# Fitting an antibody to an arginine-rich surface

Arginine poses a double problem for a binder: it carries a positive charge, yet it also offers a flat face and a long hydrocarbon stem for packing. Arginines crowd this site on an AfsR/SARP family transcriptional regulator from Micromonosporaceae.

Target: MTVQFRVLGPPEVVRNGRVVPLGGPKQQALLALFLLRPNRFVAAGWLVDALWDARPPASAQTTLRTYVAGLRRAVEPQRSHREPARVLRSHPRGYELRVDADAVDADGVLGG

Starting antibody Fv: VH: EVQLVESGGGLVKPGGSLKLSCAASGFTFSHYYMSWVRQTPEKRLEWVAMIYDDGSYKYYPDSVKGRFTISRDNAKNTLYLQMSSLRSEDTAMYYCARVDEEMSLDYWGQGTLVTVSS VL: DIQMTQSPASQSASLGESVTITCLASQTVEDSVAWYQQKPGKSPQLLIYAASHLYDGVPSRFSGSGSGTKFSFKISSLQAEDFVSYYCQQDYTVPFTFGGGTKLEIK

The two are predicted to dock like this:
Amino acid sequence: MTVQFRVLGPPEVVRNGRVVPLGGPKQQALLALFLLRPNRFVAAGWLVDALWDARPPASAQTTLRTYVAGLRRAVEPQRSHREPARVLRSHPRGYELRVDADAVDADGVLGG
Amino acid sequence: EVQLVESGGGLVKPGGSLKLSCAASGFTFSHYYMSWVRQTPEKRLEWVAMIYDDGSYKYYPDSVKGRFTISRDNAKNTLYLQMSSLRSEDTAMYYCARVDEEMSLDYWGQGTLVTVSS
Amino acid sequence: DIQMTQSPASQSASLGESVTITCLASQTVEDSVAWYQQKPGKSPQLLIYAASHLYDGVPSRFSGSGSGTKFSFKISSLQAEDFVSYYCQQDYTVPFTFGGGTKLEIK
């Protein structure tokens, strides 16, 4: 199964040649935030501040976990129950989106 | 059925070394993070180490950092803990534990006893 | 390091009663708290993760709540097998620290 990310226009997950639904604007924004820092640690606090313009609701952490779970289903639908995610990985206090070098669709940038 | 079986515990003098093993079965070992947790004679639980599924990250508390090394051999479904410069306060039952996606320890082995005494 | 202060250290109760155990974190751990049960001579077993989520197969009489720094673990309608030890743990940041434990004894 091949997972790719489209970054020209609204960010999208493409799995086996098909666009996978991500849900609403916050979930799309979350994917965009991870794609700003591919293969790097991204702090959960930074994501919360960015998603809610530094005005997070009391439920922000729970909502972020729900959005992360949604992204995980989009990028790793075959993952067994309880297995740690291998593409959108958890770290203490944050996450890391692992992106193969050829997995981002950026016209003229990756292909030359 | 998930099973985790620790071995390699024993009696060792202060300053000595010991290598613990944990044999895993009943799940795809190479897809899970793994951890070591110890329980002291006073029944306190202390997290000791965590290693990611591919070995890419390893974490330790300051109390064992530089003395203990967690490692894994995914081809053998085995987790290891190399302990060196052992101290009396390292005396404990050492448990191997599986780490789930929420960082919780959802399966534990039976433990192997390490006693450090002069 | 984040200290987890668990209380009480021991608690007596009768069959069918309810008990509540508390853990206080020295800093926010958001909802990253797990609760474990340990029977004598056995290893711990996961009951609750992410403060309030029941692990698979755990009876519904067990529950957890809280966020930030204060967390509660409740057993409703105590059964004979519940009179064992319980531990909280934060898994928010390394080092992942445990509470001191609570031994539940039958009255």
């Amino acid at each position: 199964m091949t997972v790719q990310f489209r970054v020209l226009g609204p960010p999208e997950v493409v799995r086996n040649g098909r666009v996978v639904p991500l849900g609403g604007p916050k979930q799309q924004a979350l994917l965009a935030l991870f794609l700003l820092r591919p293969n790097r640690f991204v702090a959960a606090g930074w994501l919360v501040d960015a998603l809610w313009d530094a005005r997070p609701p009391a439920s922000a952490q729970t909502t972020l976990r729900t959005y992360v779970a949604g992204l995980r289903r989009a990028v790793e639908p075959q993952r067994s129950h309880r297995e740690p995610a291998r593409v959108l990985r958890s770290h203490p206090r944050g996450y890391e989106l692992r992106v193969d070098a050829d997995a981002v669709d950026a016209d003229g940038v990756l292909g030359g | 059925e998930v099973q985790l079986v620790e071995s390699g515990g024993g009696l060792v003098k202060p300053g000595g070394s010991l290598k613990l093993s944990c044999a895993a079965s009943g799940f795809t070992f190479s897809h899970y993070y793994m951890s070591w947790v110890r329980q002291t004679p006073e029944k306190r639980l202390e997290w000791v180490a965590m290693i990611y599924d591919d070995g890419s990250y390893k974490y330790y508390p300051d109390s064992v950092k530089g003395r203990f090394t967690i490692s894994r051999d995914n081809a053998k479904n085995t987790l290891y803990l190399q302990m060196s410069s052992l101290r009396s306060e390292d005396t404990a039952m050492y448990y191997c534990a599986r780490v789930d996606e929420e960082m919780s320890l959802d399966y534990w082995g039976q433990g192997t006893l390490v006693t450090v005494s002069s | 390091d984040i200290q987890m202060t668990q209380s009480p250290a021991s608690q007596s109760a009768s069959l069918g009663e309810s008990v509540t155990i508390t853990c206080l974190a020295s800093q926010t751990v958001e909802d990253s708290v797990a609760w474990y049960q340990q029977k004598p001579g056995k290893s711990p077993q996961l009951l609750i993760y992410a403060a309030s989520h029941l692990y698979d197969g755990v009876p519904s009489r067990f529950s957890g709540s809280g966020s930030g720094t204060k967390f509660s673990f409740k057993i409703s309608s105590l059964q004979a097998e519940d009179f064992v030890s319980y531990y909280c743990q934060q898994d928010y940041t390394v080092p992942f620290t445990f509470g001191g434990g609570t031994k539940l004894e039958i009255k």

Every structure here, and every gain, loss or tie, is computed rather than measured. Numbering runs sequentially along each chain, not by an antibody scheme. Binder residues are labelled heavy or light, and unlabelled residues are the target's. Each variant is compared with the working design, the best so far, and only improvements are carried forward.

## Around His81, Arg89 and Pro92

Light D56G removes an aspartate that hydrogen-bonds to His81 and forms a salt bridge with Arg82. With this swap, the modelled binder may well bind much as before. Glycine makes no lasting contact, so those bonds seem dispensable.

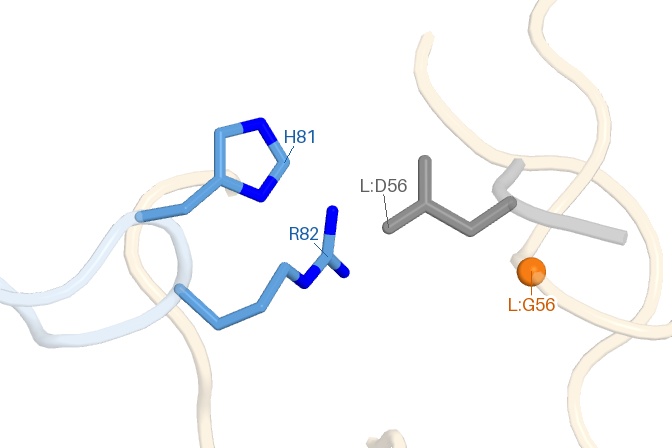
Light D56G near His81 and Arg82, with the old side chain gray, the new one orange and target residues blue. Here and below, any dashes link polar atoms that lie close in one sampled model; the description keeps to bonds found in a majority of the models.

Heavy Y59W replaces a tyrosine that hydrogen-bonds to His91 and rests on Pro92. Probably, the swap leaves predicted binding about as tight. Tryptophan keeps only the proline contact, suggesting that the hydrogen bond adds little.

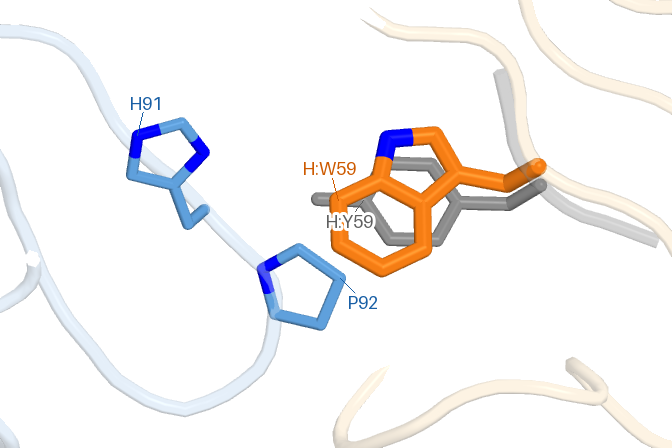
Heavy Y59W beside His91 and Pro92.

Light Y92E changes a residue that lies against Arg93 and shares a backbone hydrogen bond with it. Modelling suggests that the binder retains its affinity. Despite its complementary charge, glutamate only grazes Arg93 and nearby Pro92.

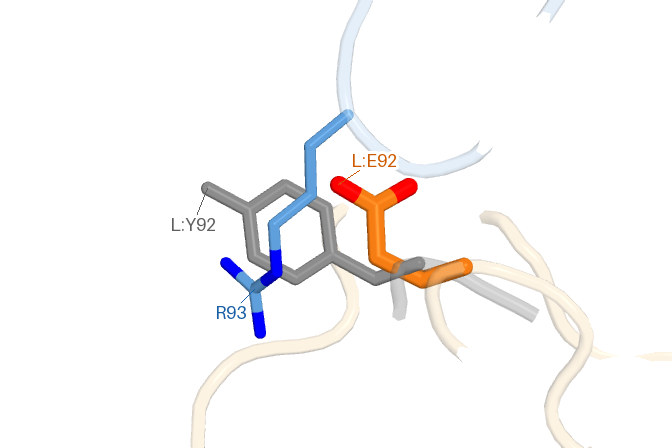
Light Y92E beside Arg93.

Heavy D54E lengthens an acid paired with Arg89. Here's what that does to predicted affinity: very little. Glutamate loses the salt bridge, while light Tyr49 settles against Arg82, perhaps compensating.

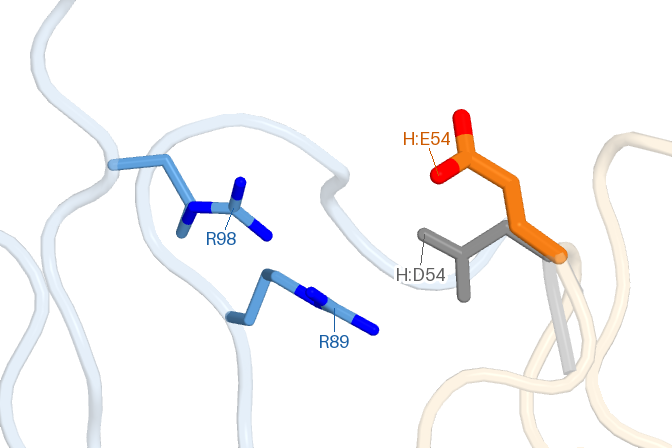
Heavy D54E near Arg89 and Arg98.

## The Arg82 loop and the Arg65 helix

Light Y55L replaces a ring lying against Arg82. With leucine, the modelled binder may well hold on just as before. Leucine still meets Arg82, and light Tyr49 joins it, possibly offsetting that arginine's lost contacts with heavy Tyr32 and light Asp56.

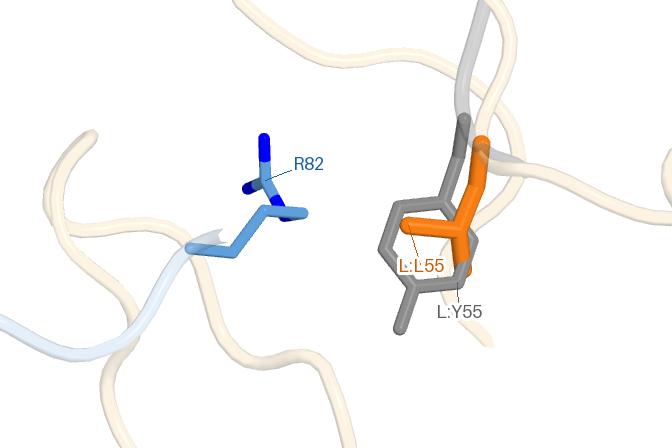
Light Y55L beside Arg82.

Light A50R enlarges an alanine that scarcely reaches Arg65. Predicted binding probably stays about as tight. Two positive charges now sit close together, and light Tyr92 loses its backbone bond to Arg93, so the contacts do not explain the tolerance.

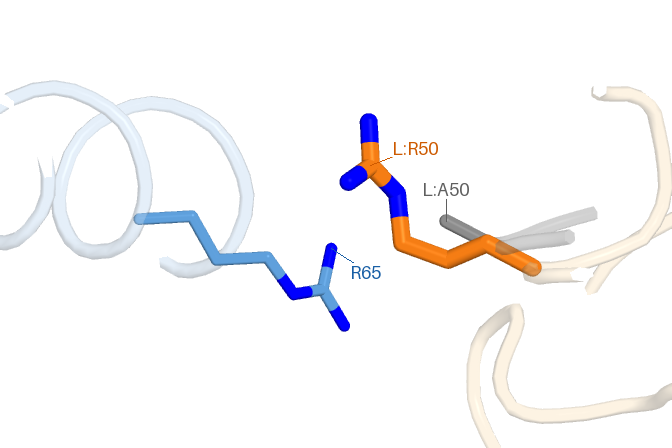
Light A50R near Arg65.

Heavy Y32W enlarges a ring nestled against Arg82, Glu83 and Pro84. Modelling suggests that the binder gains affinity, and the swap enters the working design. Tryptophan touches the same residues, and its broader face plausibly covers them better. Meanwhile, Arg82 gains light Tyr49 as a neighbour and loses its salt bridge to light Asp56.

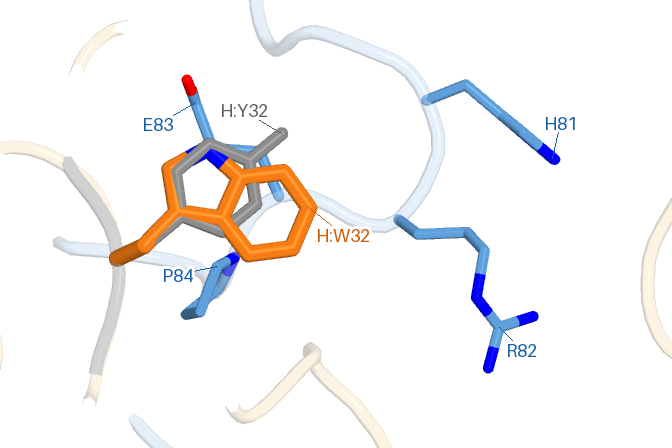
Heavy Y32W against the loop from His81 to Pro84.

## From Arg79 to Arg93

Light T93D replaces a threonine that touches and hydrogen-bonds to Arg93. Here's what the swap does: it raises predicted affinity, so it is kept. Aspartate preserves the packing and forms a salt bridge with Arg93, which likely outweighs the loss of light Tyr92's backbone bond and heavy Met103's contact with His91. Arg65 also switches partners, from heavy Glu102 to light Glu30.

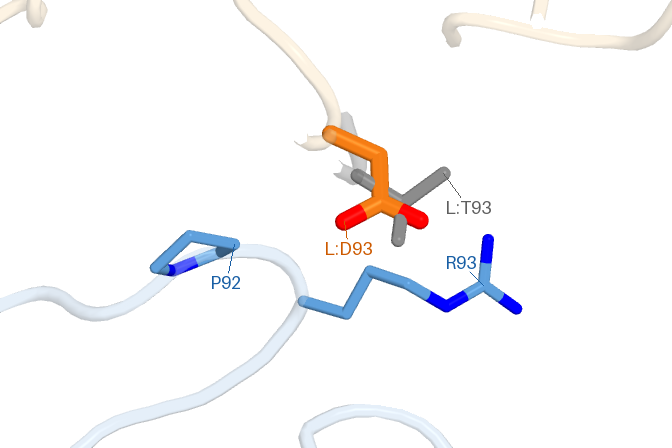
Light T93D beside Pro92 and Arg93.

Heavy Y52Q and heavy D100I come together. The tyrosine lies against Arg89 and His91 and hydrogen-bonds to His91 and the Ser90 backbone, while the aspartate now pairs with Arg82. With both swaps, the modelled binder may well bind as avidly as before. Glutamine bonds to Arg89 and the Ser90 backbone, and isoleucine keeps contact with Arg82. New contacts, including heavy Met50 against Pro92, may offset the lost salt bridges to Arg82.

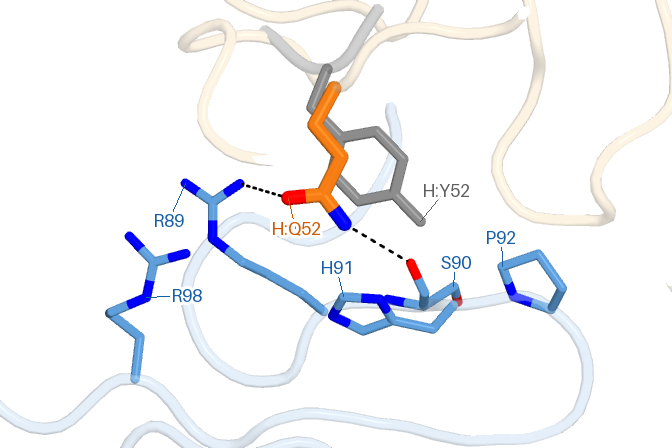
Heavy Y52Q near Arg89, Ser90 and His91.

Heavy E101I is paired with light Y92F. The glutamate bridges to Arg79, touches Pro84 and shares a backbone bond with Arg82, while the tyrosine leans on Arg93. Probably, the pair leaves computed affinity about the same. Isoleucine keeps the backbone bond and nestles among Arg72, Arg82, Pro84 and Ala85, apparently trading charge pairing for packing. Phenylalanine stays against Arg93 and restores the backbone bond there.

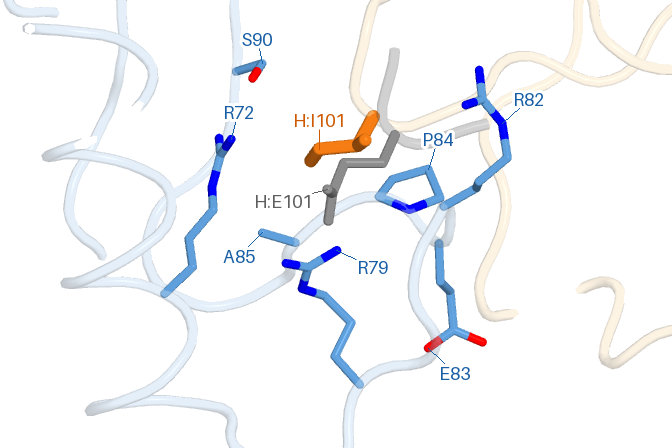
Heavy E101I among Arg72, Arg79, Arg82, Pro84 and Ala85.

Light Y92D replaces that same ring on Arg93. Modelling suggests that affinity holds steady. Aspartate forms a salt bridge with Arg93, but light Glu30 loses its own with Arg65. A second acid may add little where light Asp93 already serves.

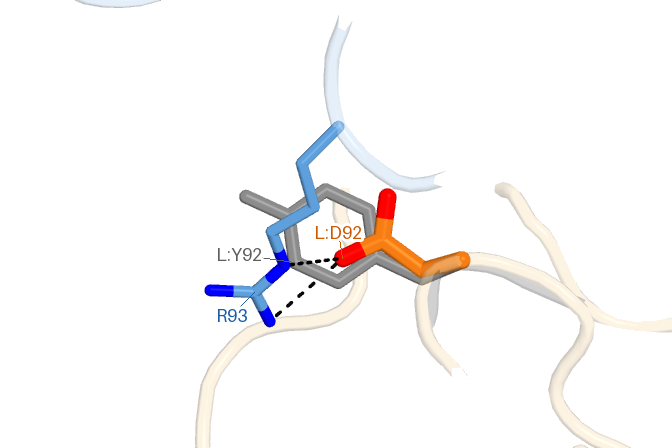
Light Y92D beside Arg93.

Heavy W32Y restores the original ring against Arg82, Glu83 and Pro84. Here's the predicted effect: affinity falls, so tryptophan stays. Tyrosine reaches the same three residues, supporting the inference that the area covered matters.

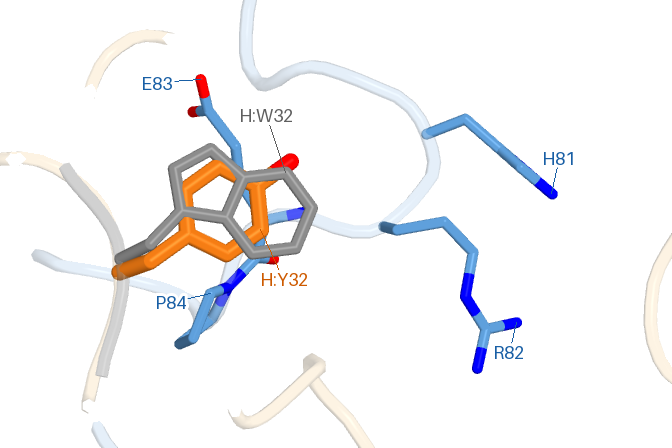
Heavy W32Y against the loop from His81 to Pro84.

## The Arg89 strand and the helix at Gln61

Heavy D53R and heavy D54E alter two acids that pair with Arg89, the second also with Arg98. With these swaps, the modelled binder may well bind just as before. The new arginine only brushes Glu83, Pro84 and Arg86, and the glutamate hardly reaches Arg89. Fresh salt bridges, from heavy Glu101 to Arg72 and heavy Glu102 to Arg65, may compensate.

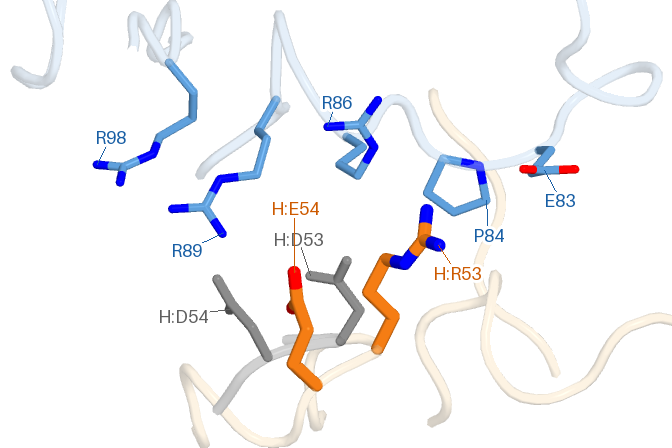
Heavy D53R and D54E near Glu83, Pro84, Arg86, Arg89 and Arg98.

Light E30D shortens an acid that touches Gln61 and pairs with Arg65. Probably, it leaves predicted binding about as tight. Aspartate adds a hydrogen bond to Gln61 and yields Arg65 to heavy Glu102, seemingly an even exchange.

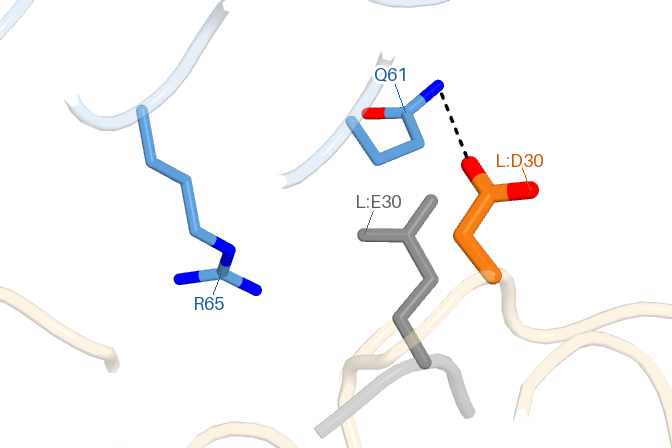
Light E30D beside Gln61 and Arg65.

Heavy D54R reverses the charge paired with Arg89 and Arg98, while heavy V99A trims a residue skimming Pro84. Modelling suggests that the binder loses affinity, and both are dropped. Alanine still skims Pro84, but the new arginine faces two positive charges. Repulsion is the likely cause, though neither swap is tested alone.

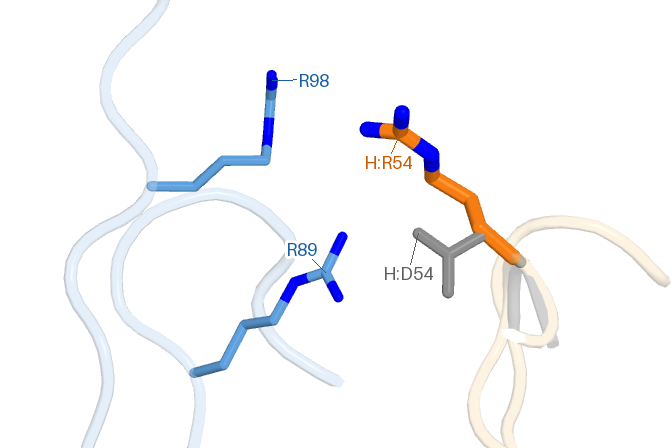
Heavy D54R near Arg89 and Arg98.

Heavy Y52R replaces the ring engaging Arg89, Ser90 and His91, while light D56T replaces the acid bonded to His81. Here's what the pair does: it lowers predicted affinity sharply. Arginine touches His91 and bridges to Glu96 but loses the tyrosine's hydrogen bonds, and heavy Asp54 parts from Arg89. Threonine makes no lasting contact. Since glycine is tolerated at that light position in an earlier variant, suspicion falls mainly on the heavy swap.

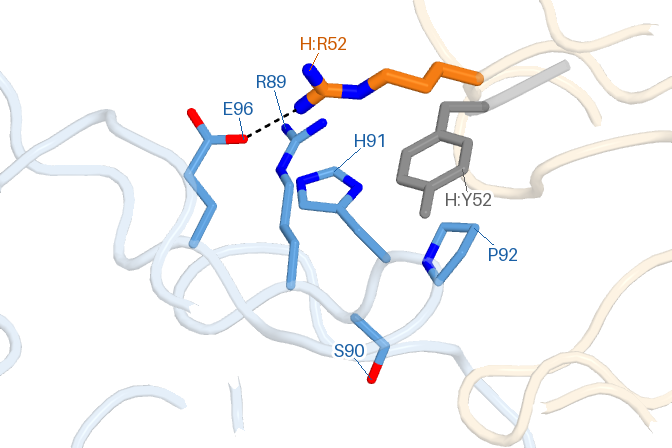
Heavy Y52R near Arg89, Ser90, His91 and Glu96.

## Around Ser90, Arg65 and Arg72

Heavy M103F changes a methionine resting on Ser90, and light S32D changes a serine with no stable target contact. With both, the modelled binder may well bind more avidly, and they join the working design. Phenylalanine spans Ser90 and His91, aspartate pairs with Arg65, and heavy Glu101 gains bonds to Arg72 and Ser90. Packing and charge could both contribute, and their shares cannot be separated.

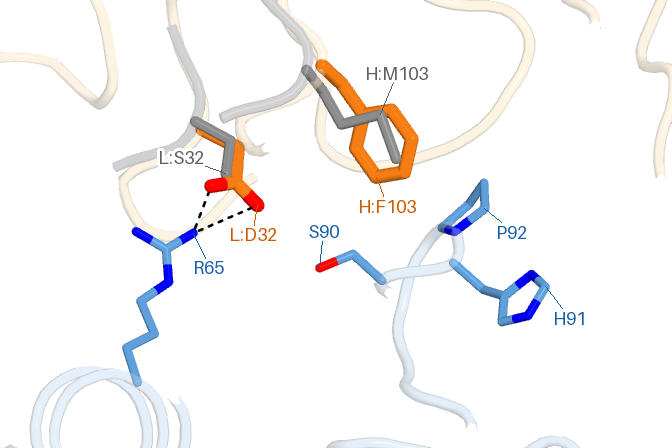
Heavy M103F and light S32D near Arg65, Ser90 and His91.

Heavy E101I returns alongside light V94T. The glutamate now pairs with Arg72, touches Pro84 and hydrogen-bonds to Ser90 and the backbones of Arg82 and Ala85, while the valine grazes Pro92. Probably, predicted binding remains about as tight, so neither is kept. Isoleucine holds the Arg82 backbone bond and again seems to substitute packing for polar contacts. Threonine still only grazes Pro92.

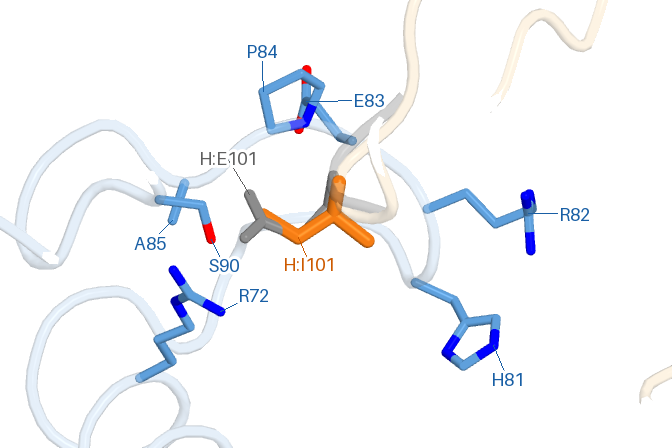
Heavy E101I among Arg72, Arg82, Pro84, Ala85 and Ser90.

## The whole interface

The best design carries heavy Y32W and M103F with light S32D and T93D. It is predicted to bind far better than the starting antibody, and its interface is modelled with confidence.

Final design: VH: EVQLVESGGGLVKPGGSLKLSCAASGFTFSHWYMSWVRQTPEKRLEWVAMIYDDGSYKYYPDSVKGRFTISRDNAKNTLYLQMSSLRSEDTAMYYCARVDEEFSLDYWGQGTLVTVSS VL: DIQMTQSPASQSASLGESVTITCLASQTVEDDVAWYQQKPGKSPQLLIYAASHLYDGVPSRFSGSGSGTKFSFKISSLQAEDFVSYYCQQDYDVPFTFGGGTKLEIK

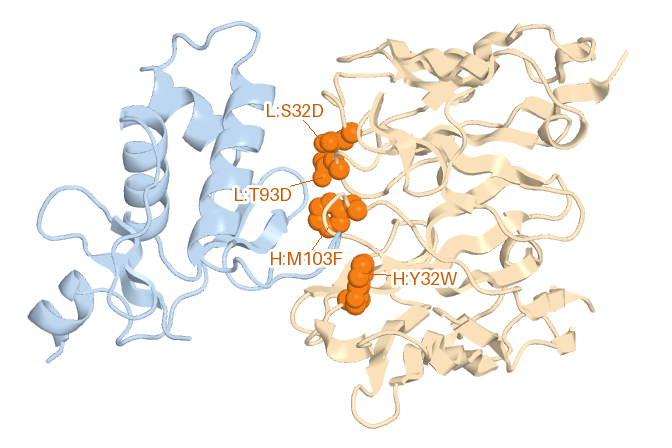
The final complex, with the target pale blue, the binder pale orange and side chains that differ from the start as orange spheres.

The predictions favor aromatic side chains over two stretches of this target. Tryptophan at heavy 32 covers Arg82 through Pro84, while tyrosine at heavy 52 and phenylalanine at heavy 103 meet Ser90 and His91. Around these, they favor acids that reach arginines: light Asp93 for Arg93, light Asp32 for Arg65, and heavy Asp54 for Arg89 and Arg98. The benefit of heavy Phe103 and light Asp32 is seen only as a pair.

Light 92 and heavy 101 accept either acidic or hydrophobic side chains, so a salt bridge alone does not guarantee a predicted gain. The predictions argue against shrinking heavy Trp32 to tyrosine and, on the evidence of paired swaps, against arginine at heavy 52 or 54, although they tolerate it at light 50 and heavy 53.